The binder covered a largely helical face of 30S ribosomal protein S19e, where a strip of hydrophobic side chains and a short loop lay between patches of lysine and arginine. The starting design, a 93-residue minibinder, laid its first helix along this strip and touched the edge with its second. All structures and binding effects described here were computed, and none was measured.

Target sequence: MFKIMDNKVYGIPKATILKKLKRRGKWGGAHTSLNKLTSGIPKHLRGKAKDITKDLIREGLLLSKPTSYGLEVSLNPKRRKEIDEIIHEYLSKE

Starting binder sequence: QEEEDEEEEEEEEEEEENEDALDLLILFPWAMILVIIEALKRRKFSPKFREELRKDYDEFKRLVEKFVEKNPEYRRAAEKILEQLEELIKQLQ

Each variant was made from, and compared with, the best design so far, called the reference. Substitutions always refer to the binder.

Once Lys80Arg was introduced, the predicted interaction persisted essentially unaltered. Neither side chain, on the binder's third helix, made lasting contact with the target, and the starting design remained the reference.

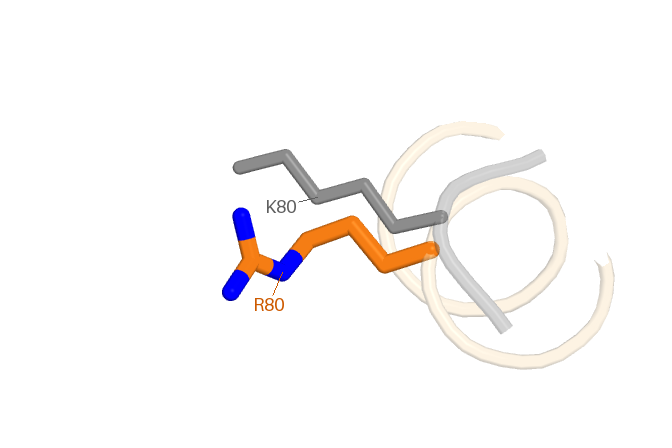
Lys80Arg, with no target residue near enough to draw; close-ups show the old side chain in gray, the new in orange and target residues in blue. Throughout, dashed lines are the polar contacts of just the one model drawn; some don't hold up in repeat predictions, and the text doesn't count them.

The Met32Leu variant was predicted to bind about as well as the reference. Leucine rested against target Leu45, which methionine had only grazed, and binder Asp23 gained a salt bridge to target Lys19, but binder Asp56 slipped off Leu45. The substitution was not kept.

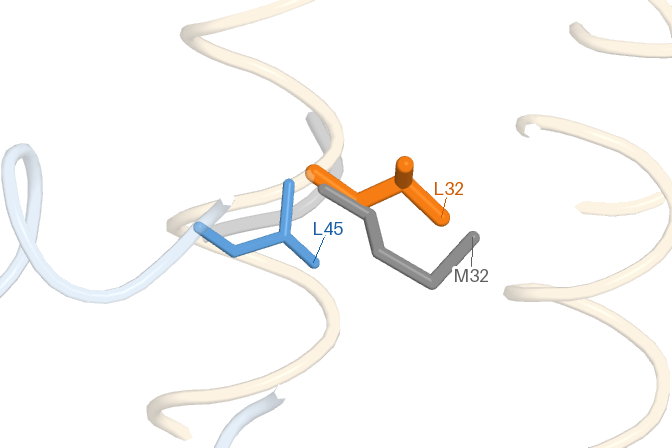
Met32Leu beside target Leu45.

Asp20Asn + Leu24Phe + Phe28Val + Leu34Gln would, on this prediction, make binding far weaker. No reliable pose emerged. The set removed an acid paired with target Lys20, Arg23 and Arg24, reshaped the packing around the target's loop, and put a polar amide where leucine had met target Tyr10, Lys48 and Ile52. Any of these could have contributed.

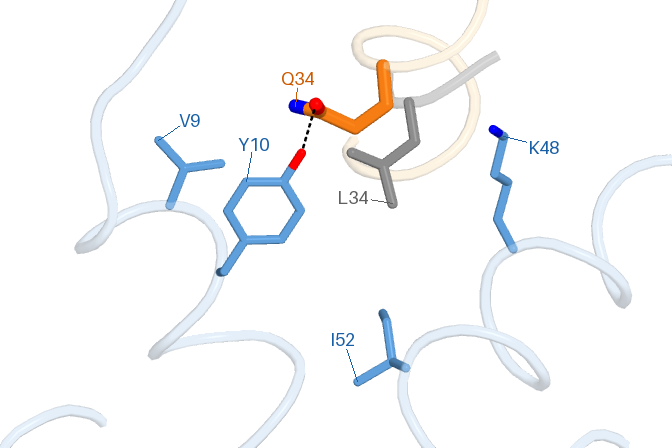
Leu34Gln with target Val9, Tyr10, Lys48 and Ile52.

With Ala31His, the predicted interaction weakened drastically. Alanine had sat against target Leu45 in the middle of the strip, whereas the histidine variant could not be placed with confidence. A rigid, polar ring probably suited this greasy spot poorly.

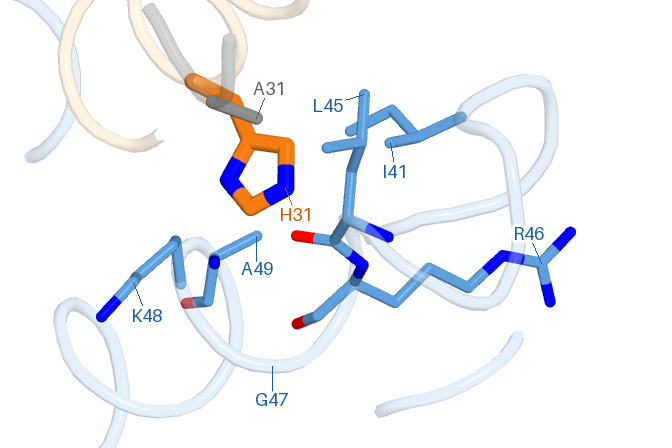
Ala31His, laid onto the earlier design's pose, with target Ile41, Leu45, Lys48 and Ala49.

The Asp20Ile + Ala31Tyr + Met32Ile + Ile37His variant was expected to bind far worse. Its pose was uncertain. It again put a ring at position 31 and gave up the salt bridges of binder Asp20, both plausible liabilities, though neither was isolated here.

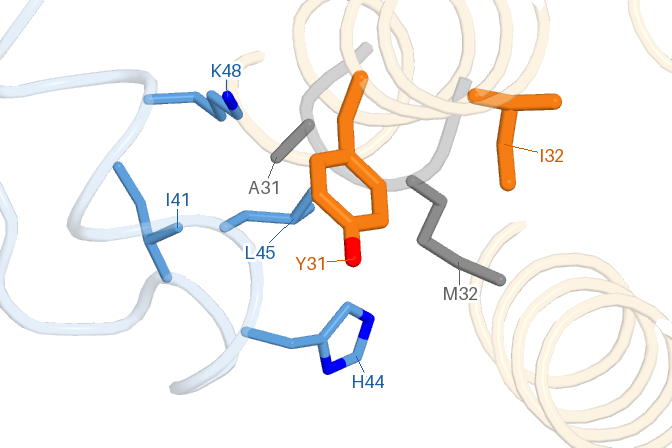
Ala31Tyr and Met32Ile with target Ile41, His44, Leu45 and Lys48.

For Glu19Ile + Asp23Gln + Leu27Ile + Glu38Arg, the prediction was much weaker binding, with no dependable pose. The lost acids had paired with target Lys20, Arg23 and Lys48, and leucine had lain against target Pro13 and Thr16. Stripping negative charge from a helix facing such a basic surface was a likely cause.

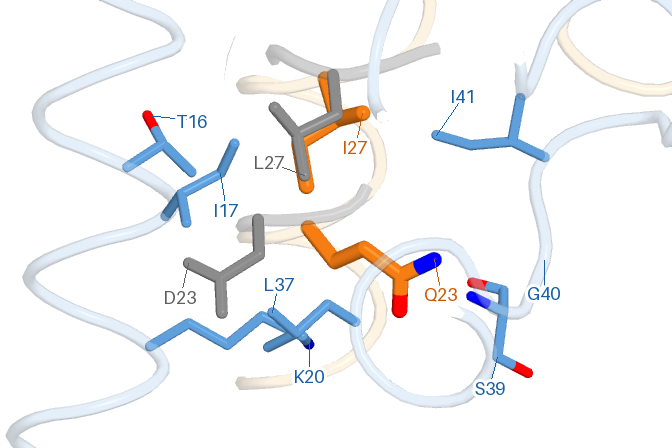
Asp23Gln and Leu27Ile, laid onto the earlier design's pose, with target Thr16, Ile17, Lys20 and Ile41.

Once Glu38Tyr was in place, the modelled interaction weakened sharply. Glutamate had formed a salt bridge with target Lys48, and the tyrosine variant had no well-defined pose. This suggested that the charge pair helped anchor that end of the helix, although tyrosine's bulk may also have mattered.

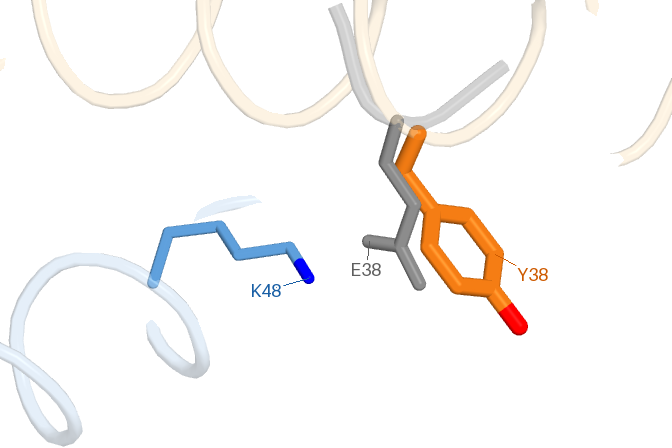
Glu38Tyr beside target Lys48.

The Ala31Leu variant was predicted to bind better. Where alanine had reached only target Leu45, leucine also met Ile41, Lys48 and Ala49. Binder Leu27 picked up target Ile41 too, though binder Asp23 lost its salt bridge to target Lys20. Leucine apparently filled nonpolar space that alanine left empty and histidine suited badly. This became the reference.

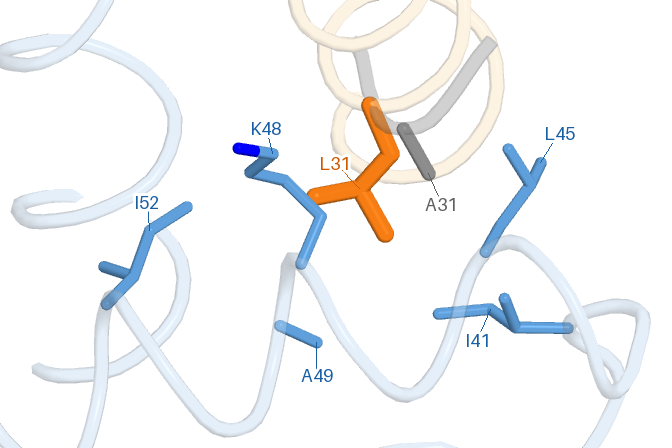
Ala31Leu among target Ile41, Leu45, Lys48, Ala49 and Ile52.

By the calculation, Asp23Met + Trp30Arg + Glu52Arg + Ala77Arg would make binding far weaker. Methionine lay along target Thr16, Lys19 and Lys20 but could not keep the salt bridge to Arg23. Arginine at 30 retained target Ile12 and Pro13 but lost Val9. Binder Arg52 still touched target His44, without glutamate's hydrogen bond, and binder Arg77 paired with target Glu94. Lost hydrophobic cover and added positive charge may both have hurt.

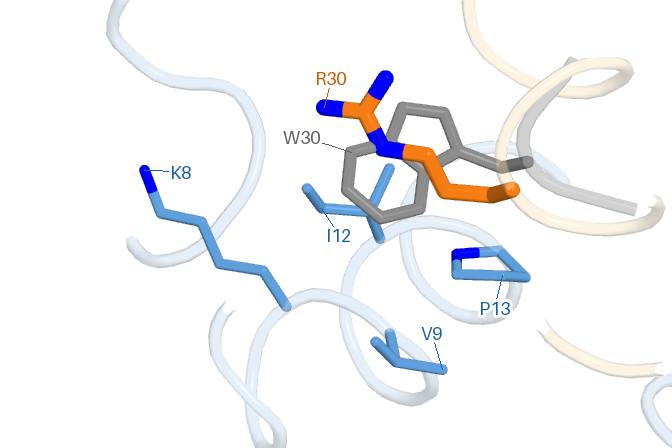
Trp30Arg with target Lys8, Val9, Ile12 and Pro13.

With Glu19Asp + Leu27Ile, the predicted interaction weakened. Aspartate replaced a backbone hydrogen bond to target Arg23 with a salt bridge. Isoleucine kept target Pro13 but traded Ile41 for Thr16, and binder Asp23 came off target Lys20. Branching near the backbone may have spoiled the fit at 27, but the pair was not separated.

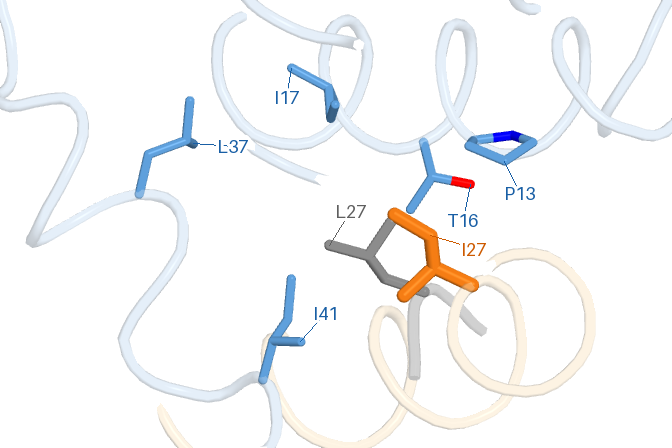
Leu27Ile with target Pro13, Thr16, Ile17, Leu37 and Ile41.

The Leu24Tyr variant was computed to bind worse. Leucine had covered Gly40 and Ile41 in the target's loop; tyrosine shifted to Ile41 and Pro42, and binder Leu27 lost its hold on Ile41. The ring was probably too large to sit comfortably there.

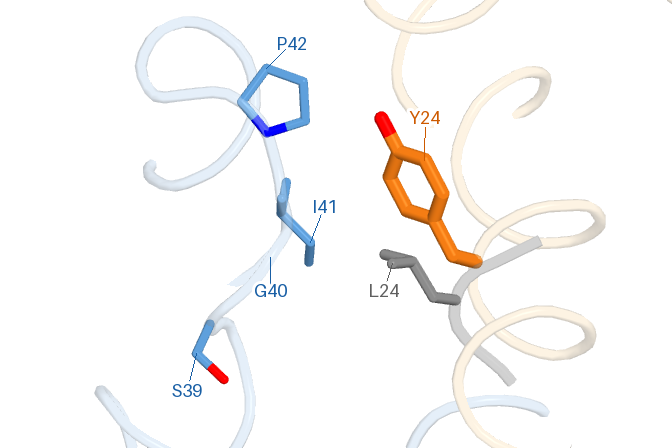
Leu24Tyr against target Ser39, Gly40, Ile41 and Pro42.

Leu24Thr would, on this prediction, make binding stronger. Threonine gave up target Gly40, kept Ile41 and hydrogen-bonded to Lys20. Binder Asp20 added a backbone hydrogen bond to the same lysine, while binder Asp23 and Met32 settled against target Lys19 and Leu45, respectively. A small polar residue seemed to suit this boundary between loop and basic patch, and the variant became the reference.

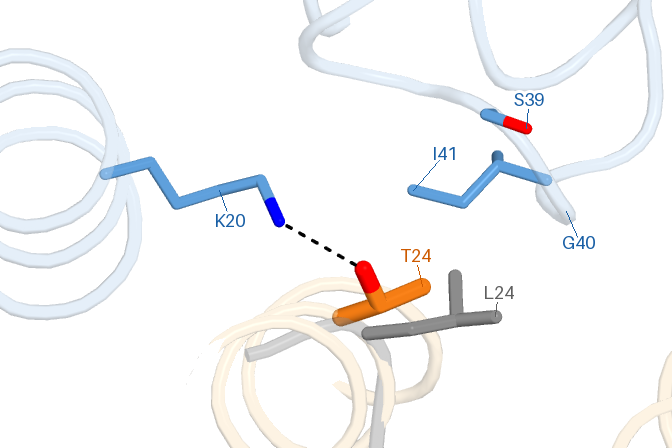
Leu24Thr with target Lys20, Ser39, Gly40 and Ile41.

Once Asp20His was introduced, the modelled interaction weakened. Histidine hydrogen-bonded to the backbone of target Ser39, but the salt bridges to target Lys20 and Arg24 disappeared. So did the links from binder Asp23 to target Lys19 and from binder Thr24 to target Lys20. The basic cluster appeared to prefer an acid.

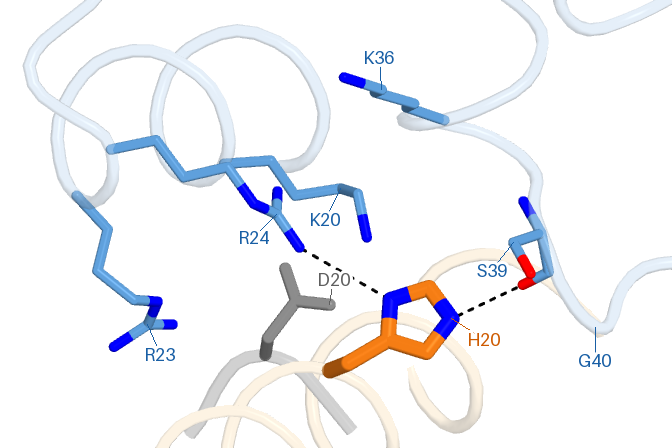
Asp20His with target Lys20, Arg23, Arg24 and Ser39.

The Asp20Thr + Ile33Gly variant was predicted to bind far worse. Threonine merely brushed target Arg24, with no salt bridges, and binder Thr24 moved from target Lys20 and Ile41 to Gly40. Isoleucine had only skimmed target Val9, but glycine could have added to the damage by destabilizing the helix.

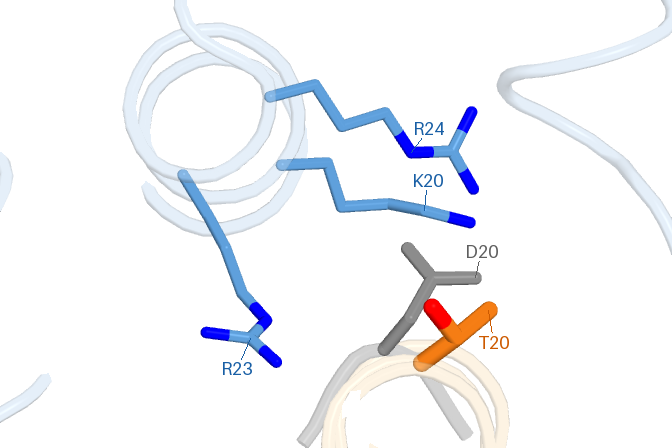
Asp20Thr facing target Lys20, Arg23 and Arg24.

For Thr24Tyr + Phe28Val, the calculation gave weaker binding. Tyrosine covered target Gly40 and Ile41 but lost the hydrogen bond to Lys20, while valine kept target Pro42 and lost Leu45. Binder Asp23 also let go of target Lys19. New contacts from the second helix to target Pro42 and His44 evidently did not compensate.

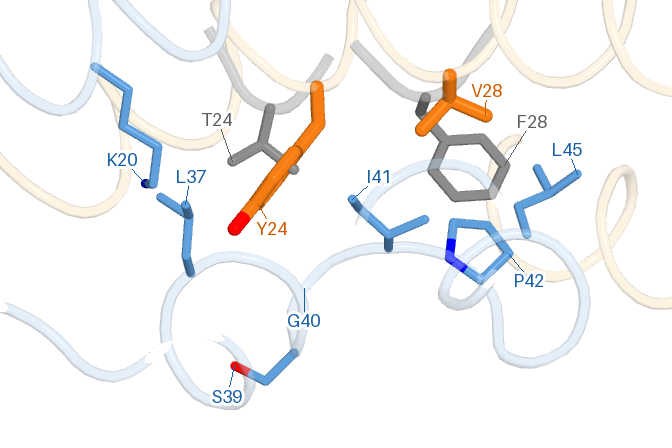
Thr24Tyr and Phe28Val with target Lys20, Gly40, Ile41, Pro42 and Leu45.

With Phe28Trp + Glu52Arg, the predicted interaction strengthened. Tryptophan stayed on target Pro42 but left Leu45. On the second helix, arginine lay against target His44, which glutamate had hardly reached, and binder Asp56 gained target Pro42. Better coverage of that edge may have outweighed the loss of the bonds from binder Asp20 and Thr24 to target Lys20. Both substitutions entered the reference, their separate shares unknown.

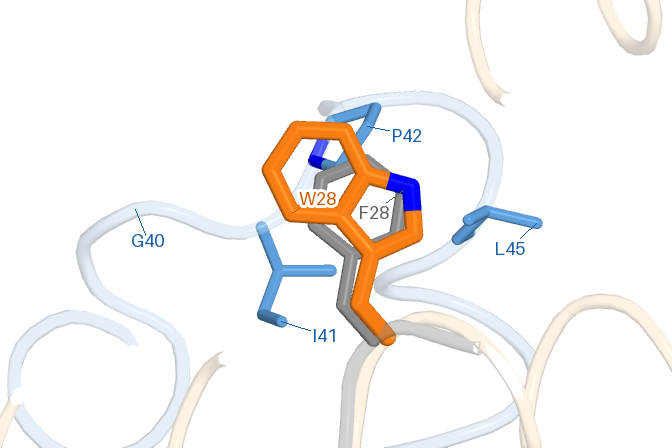
Phe28Trp with target Gly40, Ile41, Pro42 and Leu45.

The Ala77Arg variant was expected to bind worse. Alanine on the third helix had made no stable contact, arginine only grazed target Lys93, and binder Asp23 lost its packing against target Lys19. Charge repulsion was possible, but the contacts offered no firm explanation.

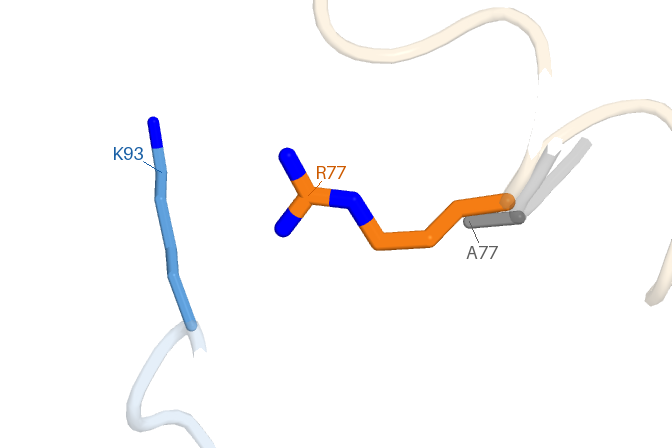
Ala77Arg near target Lys93.

Glu3Pro + Glu19Gln + Leu34Ala + Ile37Lys would, by this prediction, make binding stronger. Position 3 stayed clear of the target. Glutamine kept target Arg23 but lost the salt bridge to Lys19; alanine kept target Tyr10 and Lys48 but released Val9 and Ile52. Lysine leaned on target Val9, which isoleucine had scarcely touched. These contacts did not readily explain the gain, and the whole set passed into the reference.

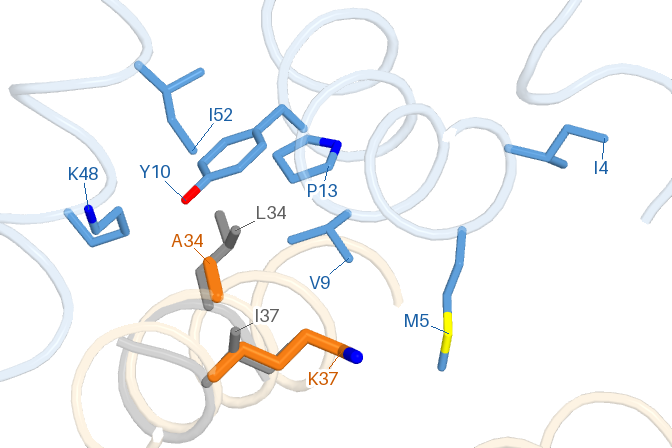
Leu34Ala and Ile37Lys with target Val9, Tyr10, Lys48 and Ile52.

Once Asp20Phe + Ile26Met + Leu31Met + Ala34Leu was introduced, the predicted interaction weakened greatly. Methionine at 31 additionally reached target Pro13 and Ile52, leucine at 34 regained target Val9, and position 26 remained marginal. Phenylalanine, however, lost the salt bridges to target Arg23 and Arg24, and binder Asp23 lost its bridge to target Lys19. The extra packing probably could not replace those charge pairs.

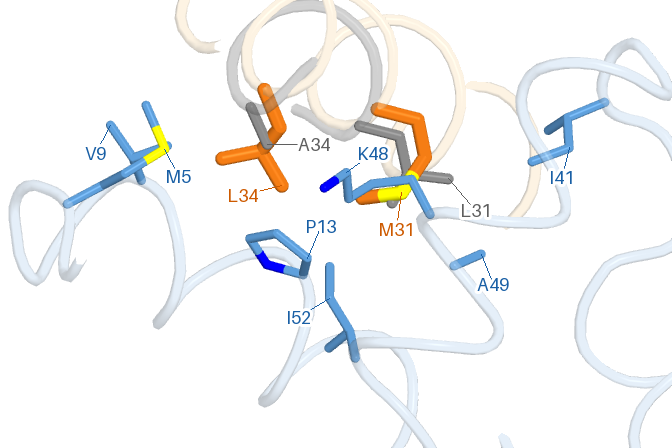
Leu31Met and Ala34Leu with target Val9, Pro13, Lys48, Ala49 and Ile52.

The best design overall carried Glu3Pro + Glu19Gln + Leu24Thr + Phe28Trp + Ala31Leu + Leu34Ala + Ile37Lys + Glu52Arg. It was predicted to bind far better than the start, with a confidently modelled interface.

Final binder sequence: QEPEDEEEEEEEEEEEENQDALDTLILWPWLMIAVIKEALKRRKFSPKFRERLRKDYDEFKRLVEKFVEKNPEYRRAAEKILEQLEELIKQLQ

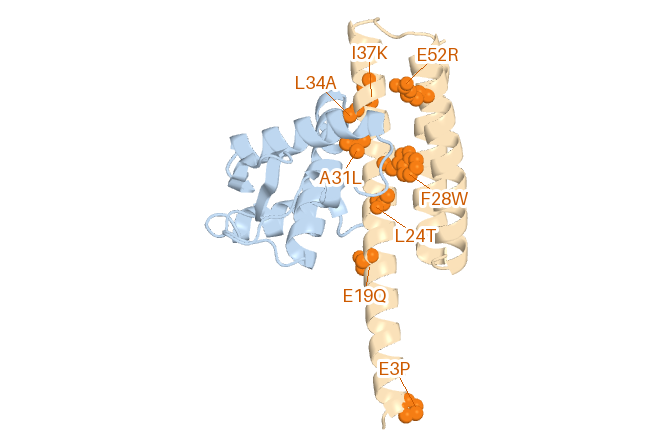
The final complex, with the target in pale blue, the binder in pale orange and side chains that differ from the start as orange spheres.

For this target, the predictions favored a helix with a hydrophobic middle and acids at both ends of its binding face. Single substitutions supported leucine at binder position 31, against target Leu45, Lys48 and Ala49; a small threonine at 24, beside the target's loop; aspartate at 20, facing target Arg23 and Arg24; and glutamate at 38, paired with target Lys48.

Support was less direct for binder Asp23 in the basic patch, Leu27 and Trp30 around target Pro13, Trp28 on target Pro42, Ala34 by target Tyr10, Lys37 on target Val9, and Arg52 and Asp56 at target His44. The predictions argued against rings at 24 or 31, arginine at 77, and giving up the acids at 20 and 38, for which no replacement tried fared well.